Interviewer: The target is UPF0102 protein SAMN05421659_11636, from Bacillota.

Target sequence: MALNKRVIGAIWEQAAINYLKNIGYEILETNYRCRIGEIDIIAKDEEYFVFIEVKYRKTSFMGDPFDAINSKKQNTIRKTASYYLLCHNLGENTPCRFDAVGILGITITLIKDAF

Starting minibinder: SKEKKFLEAEPKKLKKLSDDTVEVSVIAILRDENGKELERKTSNIILKRKKGEEIYKGTLVFAGKIRKVTAAIDKDDNELLVLIPPNVLIFKLN

This is the structural model for those sequences.
């Protein structure tokens, strides 16, 4: 059911947010949206502005959570990130990174520099 | 002091009190960054949702902190997912 999936996704997104905080990320924004696209989590990891995609799979039978980020989605995230930096008066040389958080069952895995 | 401590939680028991109120029993464990157990307690959490909403809310008081707890029913698997950050616990519904 689509409505219930959105609620369940919000639970897991919050779990990812708290995981990132526990490992030292500073959460700047969640569910950032603009006309270009959406970014699940925007955070700071030391000097890096980090743009984070969260993917959830209940079981491995449904596929690897990291297999779902196709090149079109990646490009949209990159463009959305560029817009975010511009809006905050941050230049092209701002250190930034694109991470992915995959959740399989209850296991949370972070891939830094995922795309 | 400023040493990092980590909350773990394990599911124990679920009791349905009404359509919009459940009680969950959990084992809460506090560990240091080396994995050493600092404190352990079995706690009961009352989770309530407003009429027409899907999110249940409650609190866990453990290790000197009041912690927000949220939950939702996963209708596809008939389970209650309980978030005690950063832990997600799963309780089977019957």
């Amino acid at each position: 059911m689509a409505l219930n999936k959105r609620v369940i996704g919000a639970i897991w997104e919050q779990a990812a947010i708290n995981y990132l905080k526990n490992i030292g990320y500073e959460i700047l924004e969640t569910n950032y949206r603009c006309r270009i696209g959406e970014i699940d989590i925007i955070a700071k990891d030391e000097e890096y502005f980090v743009f984070i995609e969260v993917k959830y799979r209940k079981t491995s039978f449904m596929g690897d959570p990291f297999d779902a980020i196709n090149s079109k989605k990646q490009n949209t995230i990159r463009k959305t990130a560029s817009y975010y930096l511009l809006c905050h008066n941050l230049g092209e040389n701002t250190p930034c990174r694109f991470d992915a958080v995959g959740i399989l069952g209850i296991t949370i895995t972070l891939i830094k520099d995922a795309f | 002091s400023k040493e990092k401590k980590f909350l773990e939680a394990e599911p124990k028991k679920l009791k349905k009190l009404s359509d919009d109120t459940v009680e969950v029993s959990v084992i809460a464990i506090l560990r240091d960054e080396n994995g050493k157990e600092l404190e352990r307690k079995t706690s009961n959490i009352i989770l309530k949702r407003k009429k027409g909403e899907e999110i249940y809310k409650g609190t866990l008081v453990f290790a000197g902190k009041i912690r927000k707890v949220t939950a939702a029913i996963d209708k596809d698997d008939n389970e209650l997912l309980v978030l005690i950050p950063p832990n997600v616990l799963i309780f089977k519904l019957n």

Designer: The structures here are models, so every effect on binding is a prediction, not a measurement.

Interviewer: What does Leu83→Trp do? That binder strand residue rests against the target's helical Gln14 and Ala15.

Designer: It is expected to reduce affinity, and the mutant has no reliable docking position. Tryptophan may be too bulky to lie against the helix. The starting design remains the baseline.

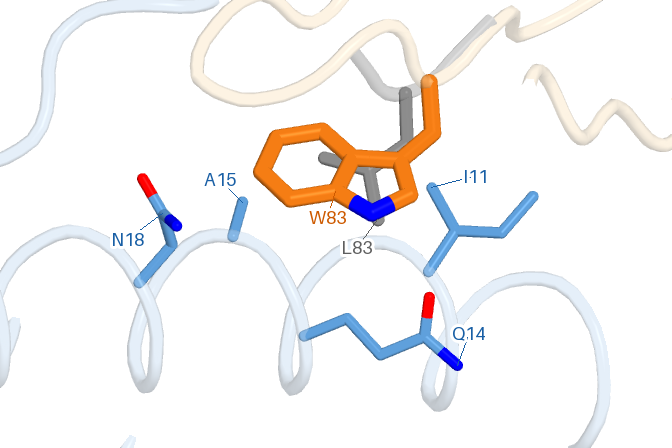
Leu83→Trp near Ile11, Gln14, Ala15 and Asn18, with the old side chain gray, the new one orange and target residues blue. These views use one predicted model apiece and draw its polar contacts as dashes; only those that persist from model to model count as bonds in the text.

Interviewer: And Leu83→Trp together with Ala71→Val? Ala71, on a neighboring strand, just grazes the target's Ile11.

Designer: The modelled interaction gets much weaker, again without a dependable placement. The pair fares worse than tryptophan alone, so valine may add crowding.

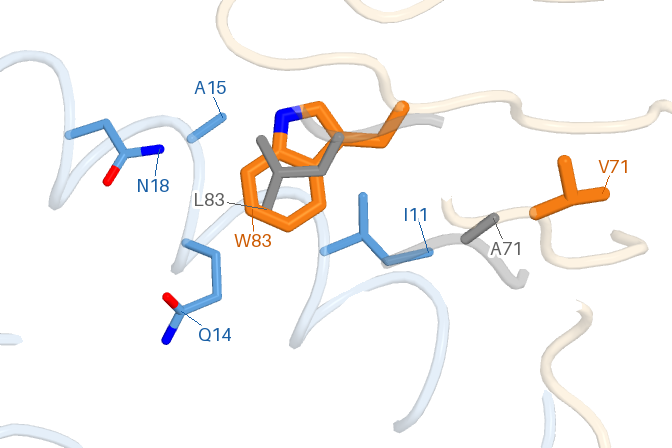
Leu83→Trp and Ala71→Val near the target's Ile11, Gln14, Ala15 and Asn18.

Interviewer: The binder's loop residue Glu54 hydrogen-bonds to the target's Asn4 and touches Val7. What about Glu54→Asn?

Designer: That is predicted to diminish binding sharply, leaving the binder's position uncertain. Asparagine is shorter and uncharged, and perhaps cannot reach the same partners.

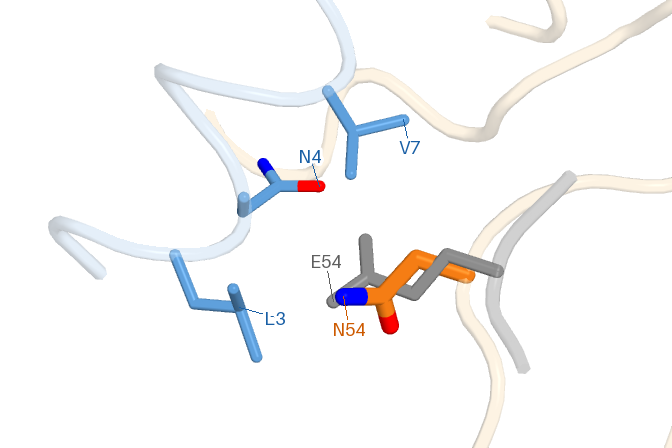
Glu54→Asn beside the target's Leu3, Asn4 and Val7.

Interviewer: Take Ala72→Phe with Pro85→Ala. The strand residue Ala72 brushes the target's Val7, Ile8 and Ile11, while Pro85, in a loop, meets its Asn18.

Designer: The pair is expected to reduce affinity greatly, and no trustworthy complex emerges. Phenylalanine could collide with the helix, or losing proline could loosen the loop. The two effects can't be separated.

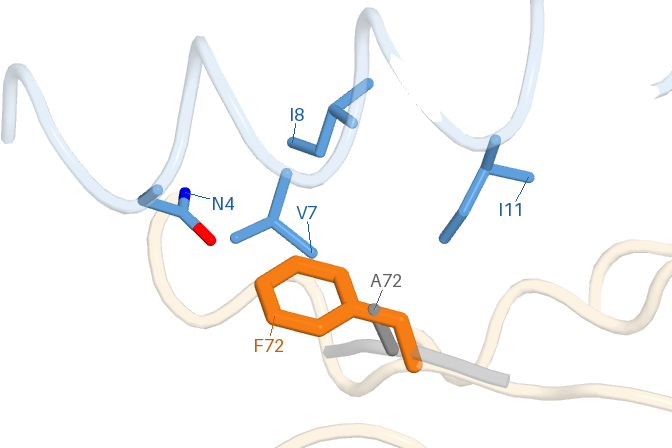
Ala72→Phe facing the target's Asn4, Val7, Ile8 and Ile11.

Interviewer: Pro86, in that same binder loop, also touches the target's Asn18. What happens with Pro86→Ala?

Designer: The modelled interaction gets much stronger, and this becomes the baseline. Ala86 contacts both Asn18 and the target's Tyr19. The binder's Pro85 trades its close contact with Asn18 for a backbone hydrogen bond, and Ala72 settles against the target's Ile11. A small residue without proline's ring probably lets the loop fit the helix better.

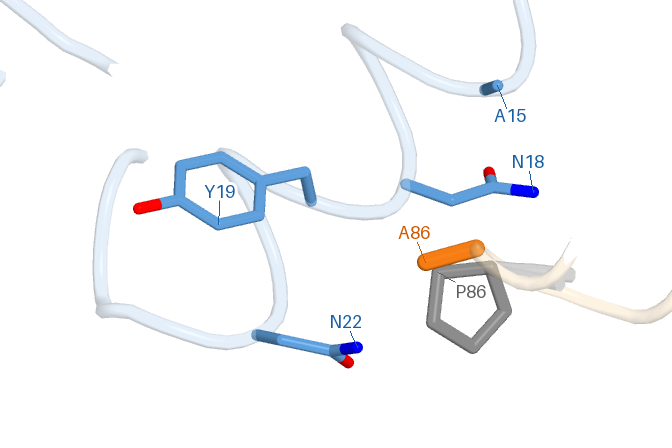
Pro86→Ala beside the target's Ala15, Asn18, Tyr19 and Asn22.

Interviewer: How about Asp74→Phe, where a binder strand lies against the target's Ile8?

Designer: It is predicted to diminish binding severely, and the docking becomes unreliable. A hydrophobic ring might seem a good partner for isoleucine, but there may be no room for one.

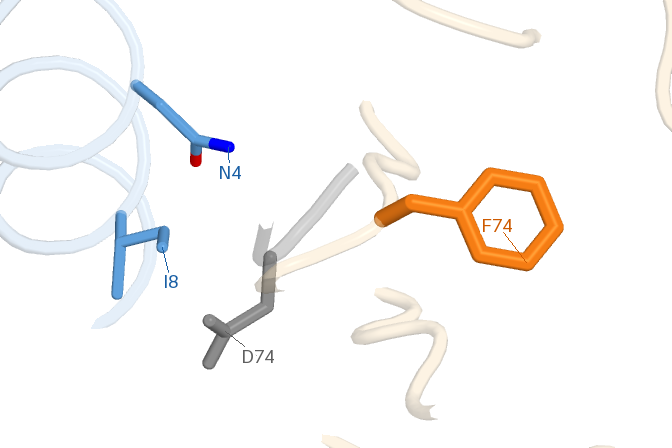
Asp74→Phe near the target's Asn4 and Ile8.

Interviewer: Suppose Asp74→Gly comes with Ile55→Leu. The aspartate meets the target's Ile8, and the loop isoleucine its Val7.

Designer: The modelled interaction becomes far weaker, with no convincing arrangement of the chains. Glycine removes the side chain facing Ile8 and could make the strand floppier, though leucine's different shape may contribute.

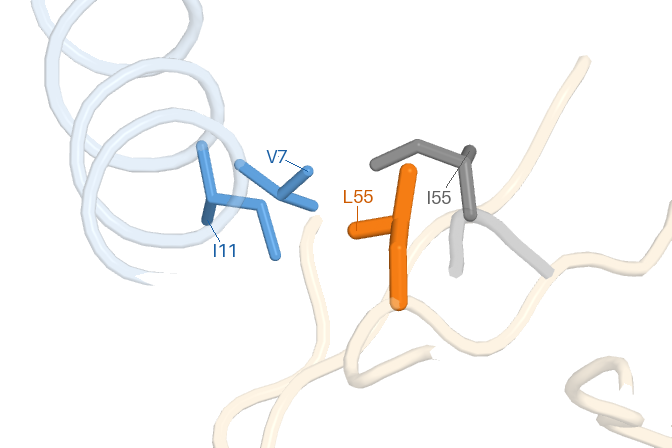
Ile55→Leu near the target's Val7 and Ile11.

Interviewer: What about Lys4→Arg with Pro85→Phe? The binder's loop residue Lys4 touches the target's Asn22 and hydrogen-bonds to its backbone, while Pro85 has that backbone bond to Asn18.

Designer: Together they are expected to enhance affinity, and both join the baseline. Arg4 lies against the target's Ile23, Phe85 keeps the backbone bond, and the binder's Val88 gains contact with the target's Ile11. Arginine's reach may suit the end of the helix, but neither change can be credited alone.

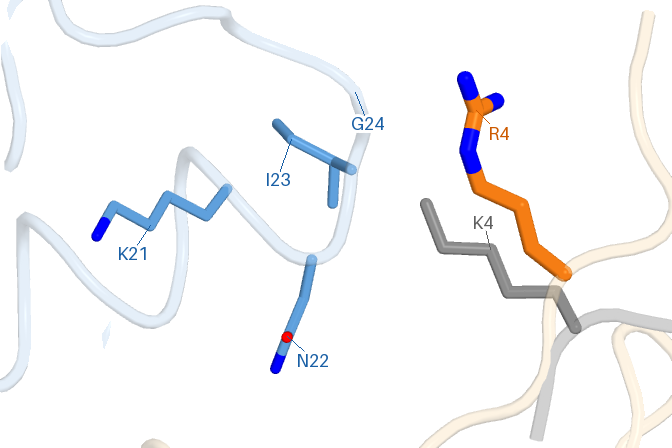
Lys4→Arg beside the target's Lys21, Asn22, Ile23 and Gly24.

Interviewer: From there, consider Arg4→Tyr and Glu79→Asp. Arg4 touches the target's Ile23, and the strand residue Glu79 forms a salt bridge with its Lys58.

Designer: These are predicted to diminish binding substantially. The binder shifts, with Tyr4 meeting the target's Gly24 and Asp79 finding no lasting partner. The binder's Phe6 and Leu7 engage the target's Ile23 and Asn22, and its Asp76 pairs with Lys58. However, its Glu54 and Ile73 lose their hydrogen bonds to the target's Asn4. Losing that anchor plausibly outweighs the gains, whichever change causes the shift.

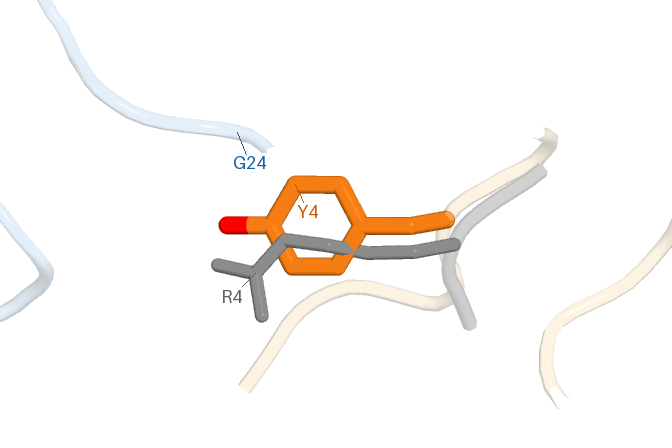
Arg4→Tyr near the target's Gly24, with the old binder overlaid on the new pose.

Interviewer: In the baseline, the binder's loop residue Asp76 makes a salt bridge with the target's Lys5. What does Asp76→Glu do?

Designer: Predicted affinity is essentially unchanged, so aspartate stays. Glu76 only skims the target's Asn4 and Lys5, suggesting that this bridge contributes little.

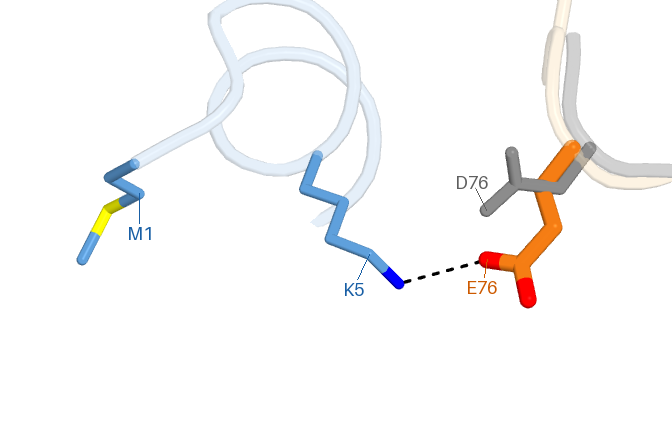
Asp76→Glu near the target's Met1 and Lys5.

Interviewer: And Ser25→Glu with Ile27→Leu, on a binder strand where neither has a steady target contact?

Designer: The modelled interaction stays about level, and neither is kept. Both new residues remain off the interface, which likely explains it, although the binder's Glu54 loses some contact with the target's Asn4.

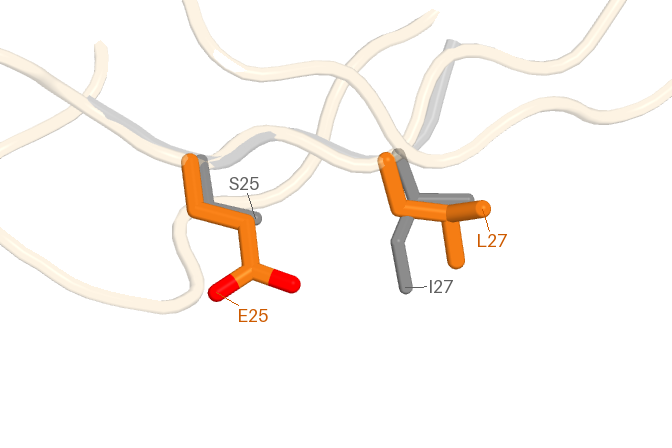
Ser25→Glu and Ile27→Leu, with no target residue close enough to draw.

Interviewer: What of Lys75→Glu plus Ala86→Leu? The loop residue Lys75 touches the target's Asn4 and makes a backbone hydrogen bond to it, and Ala86 meets Asn18 and Tyr19.

Designer: Expected affinity falls steeply. Glu75 keeps the same contacts, while Leu86 holds Asn18 but swaps Tyr19 for the target's Asn22. Leucine may be too large for alanine's spot, though the charge reversal at 75 could also matter.

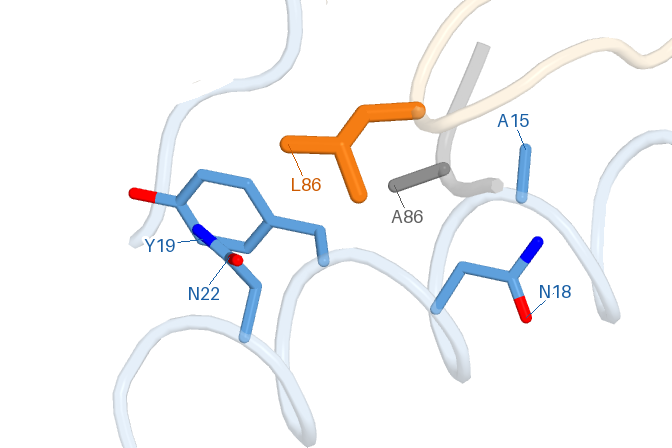
Ala86→Leu beside the target's Ala15, Asn18, Tyr19 and Asn22.

Interviewer: Does Asp20→Asn matter, in a binder loop with no stable target contact?

Designer: Predicted binding hardly moves, and the baseline stands. Asn20 finds no partner either, so the charge here seems unimportant.

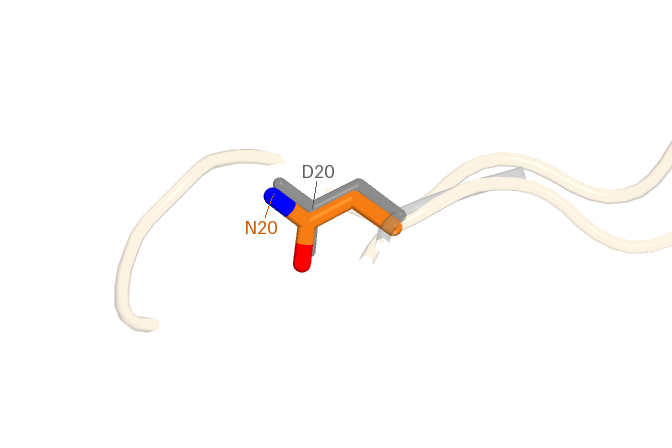
Asp20→Asn, with no target residue near enough to show.

Interviewer: How about Ala28→Asn with Phe85→Asp? The strand residue Ala28 has no regular target contact, and Phe85 bonds to the target's Asn18 through its backbone.

Designer: The pair is predicted to boost binding, and both enter the baseline. Asp85 keeps the backbone bond and adds a hydrogen bond to the target's Asn22, while Asn28 stays off the interface. Aspartate pairing with that amide is the likelier explanation, though no mutant isolates it.

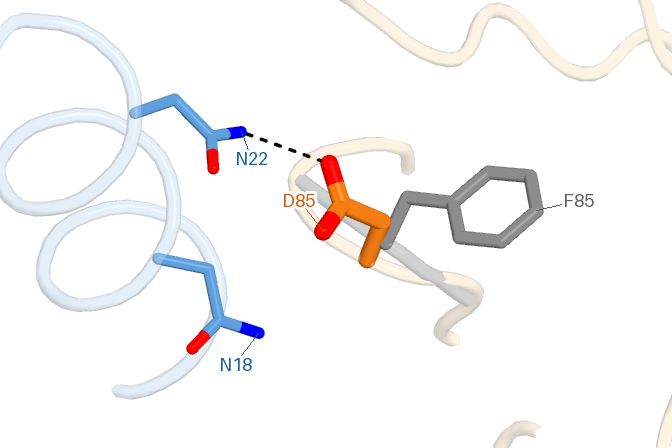
Phe85→Asp beside the target's Asn18 and Asn22.

Interviewer: And Ala86→Glu next door, where alanine sits against the target's Asn18 and Tyr19?

Designer: The modelled interaction gets weaker, so alanine stays. Glu86 retains both contacts and hydrogen-bonds to the target's Asn22, whose backbone also bonds to the binder's Arg4. But Asp85 loses its own bond to Asn22, and the binder's Ile90 and Glu54 lose packing against the target's Ile106 and Asn4, respectively. The larger side chain may compete with its acidic neighbor and nudge the binder out of place.

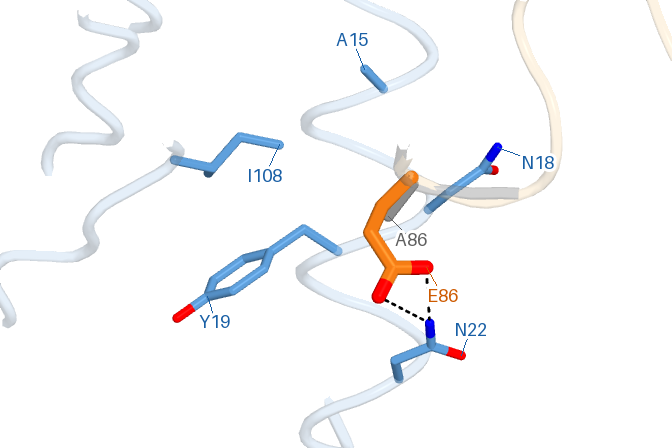
Ala86→Glu among the target's Ala15, Asn18, Tyr19, Asn22 and Ile108.

Interviewer: What does Ile55→Ala do, given that this binder residue leans on the target's Val7?

Designer: Expected affinity is about the same, and isoleucine is retained. Ala55 has no persistent contact, while the binder's Glu54 picks up the target's Leu3. Position 55 seems tolerant, hinting that glycine at 74 was the larger problem in the earlier pair.

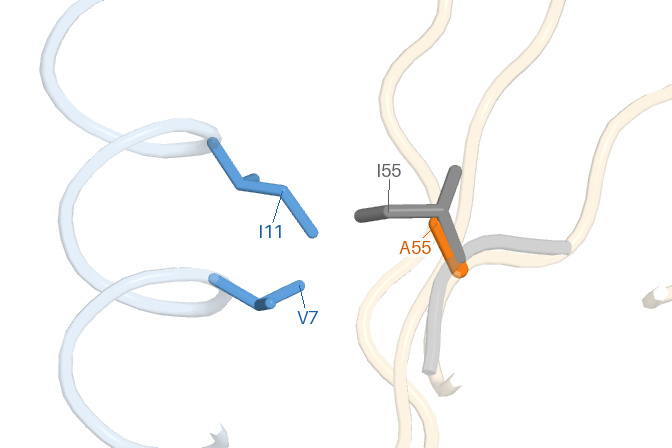
Ile55→Ala near the target's Val7 and Ile11.

Interviewer: Which design is best overall?

Designer: The one carrying Lys4→Arg, Ala28→Asn, Pro85→Asp and Pro86→Ala. It is predicted to bind far more strongly than the start, with a confidently modelled interface.

Its sequence: SKERKFLEAEPKKLKKLSDDTVEVSVINILRDENGKELERKTSNIILKRKKGEEIYKGTLVFAGKIRKVTAAIDKDDNELLVLIDANVLIFKLN

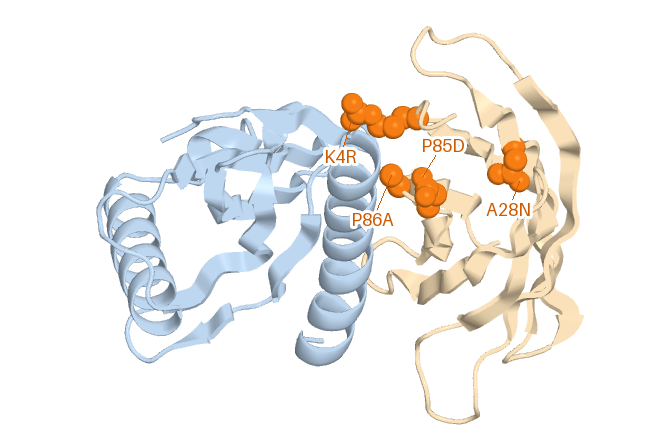
The whole final complex, with the target pale blue, the binder pale orange and side chains that differ from the start as orange spheres.

Interviewer: What does this target want from a binder?

Designer: The predictions favor a close fit along the target helix from Asn4 to Ile23. At one end, Asn4 takes hydrogen bonds from the binder's Glu54 and the backbones of Ile73 and Lys75. In the middle, the binder's hydrophobic Leu81, Leu83 and Val88 cover the target's Ile8, Ile11, Trp12, Gln14 and Ala15, with Asp74 also against Ile8. To the sides, the binder's Ile90 meets Ile106, and its acidic Asp77 and Glu79 pair with Lys58.

At the other end, they favor a small alanine at binder position 86 against Asn18 and Tyr19, a hydrogen-bonding aspartate at 85 for Asn22, and arginine at 4 beside Ile23, though the last two arrived with other changes. Binder positions 20, 25, 27, 55 and 76 tolerate the substitutions described, apart from some doubt over leucine at 55.

The models argue against large rings at 74 and 83, shortening Glu54 to asparagine, and proline or glutamate at 86. Evidence from paired changes also cautions against extra bulk at 71, 72 and 86, glycine at 74, and shifts that sacrifice the bonds to the target's Asn4.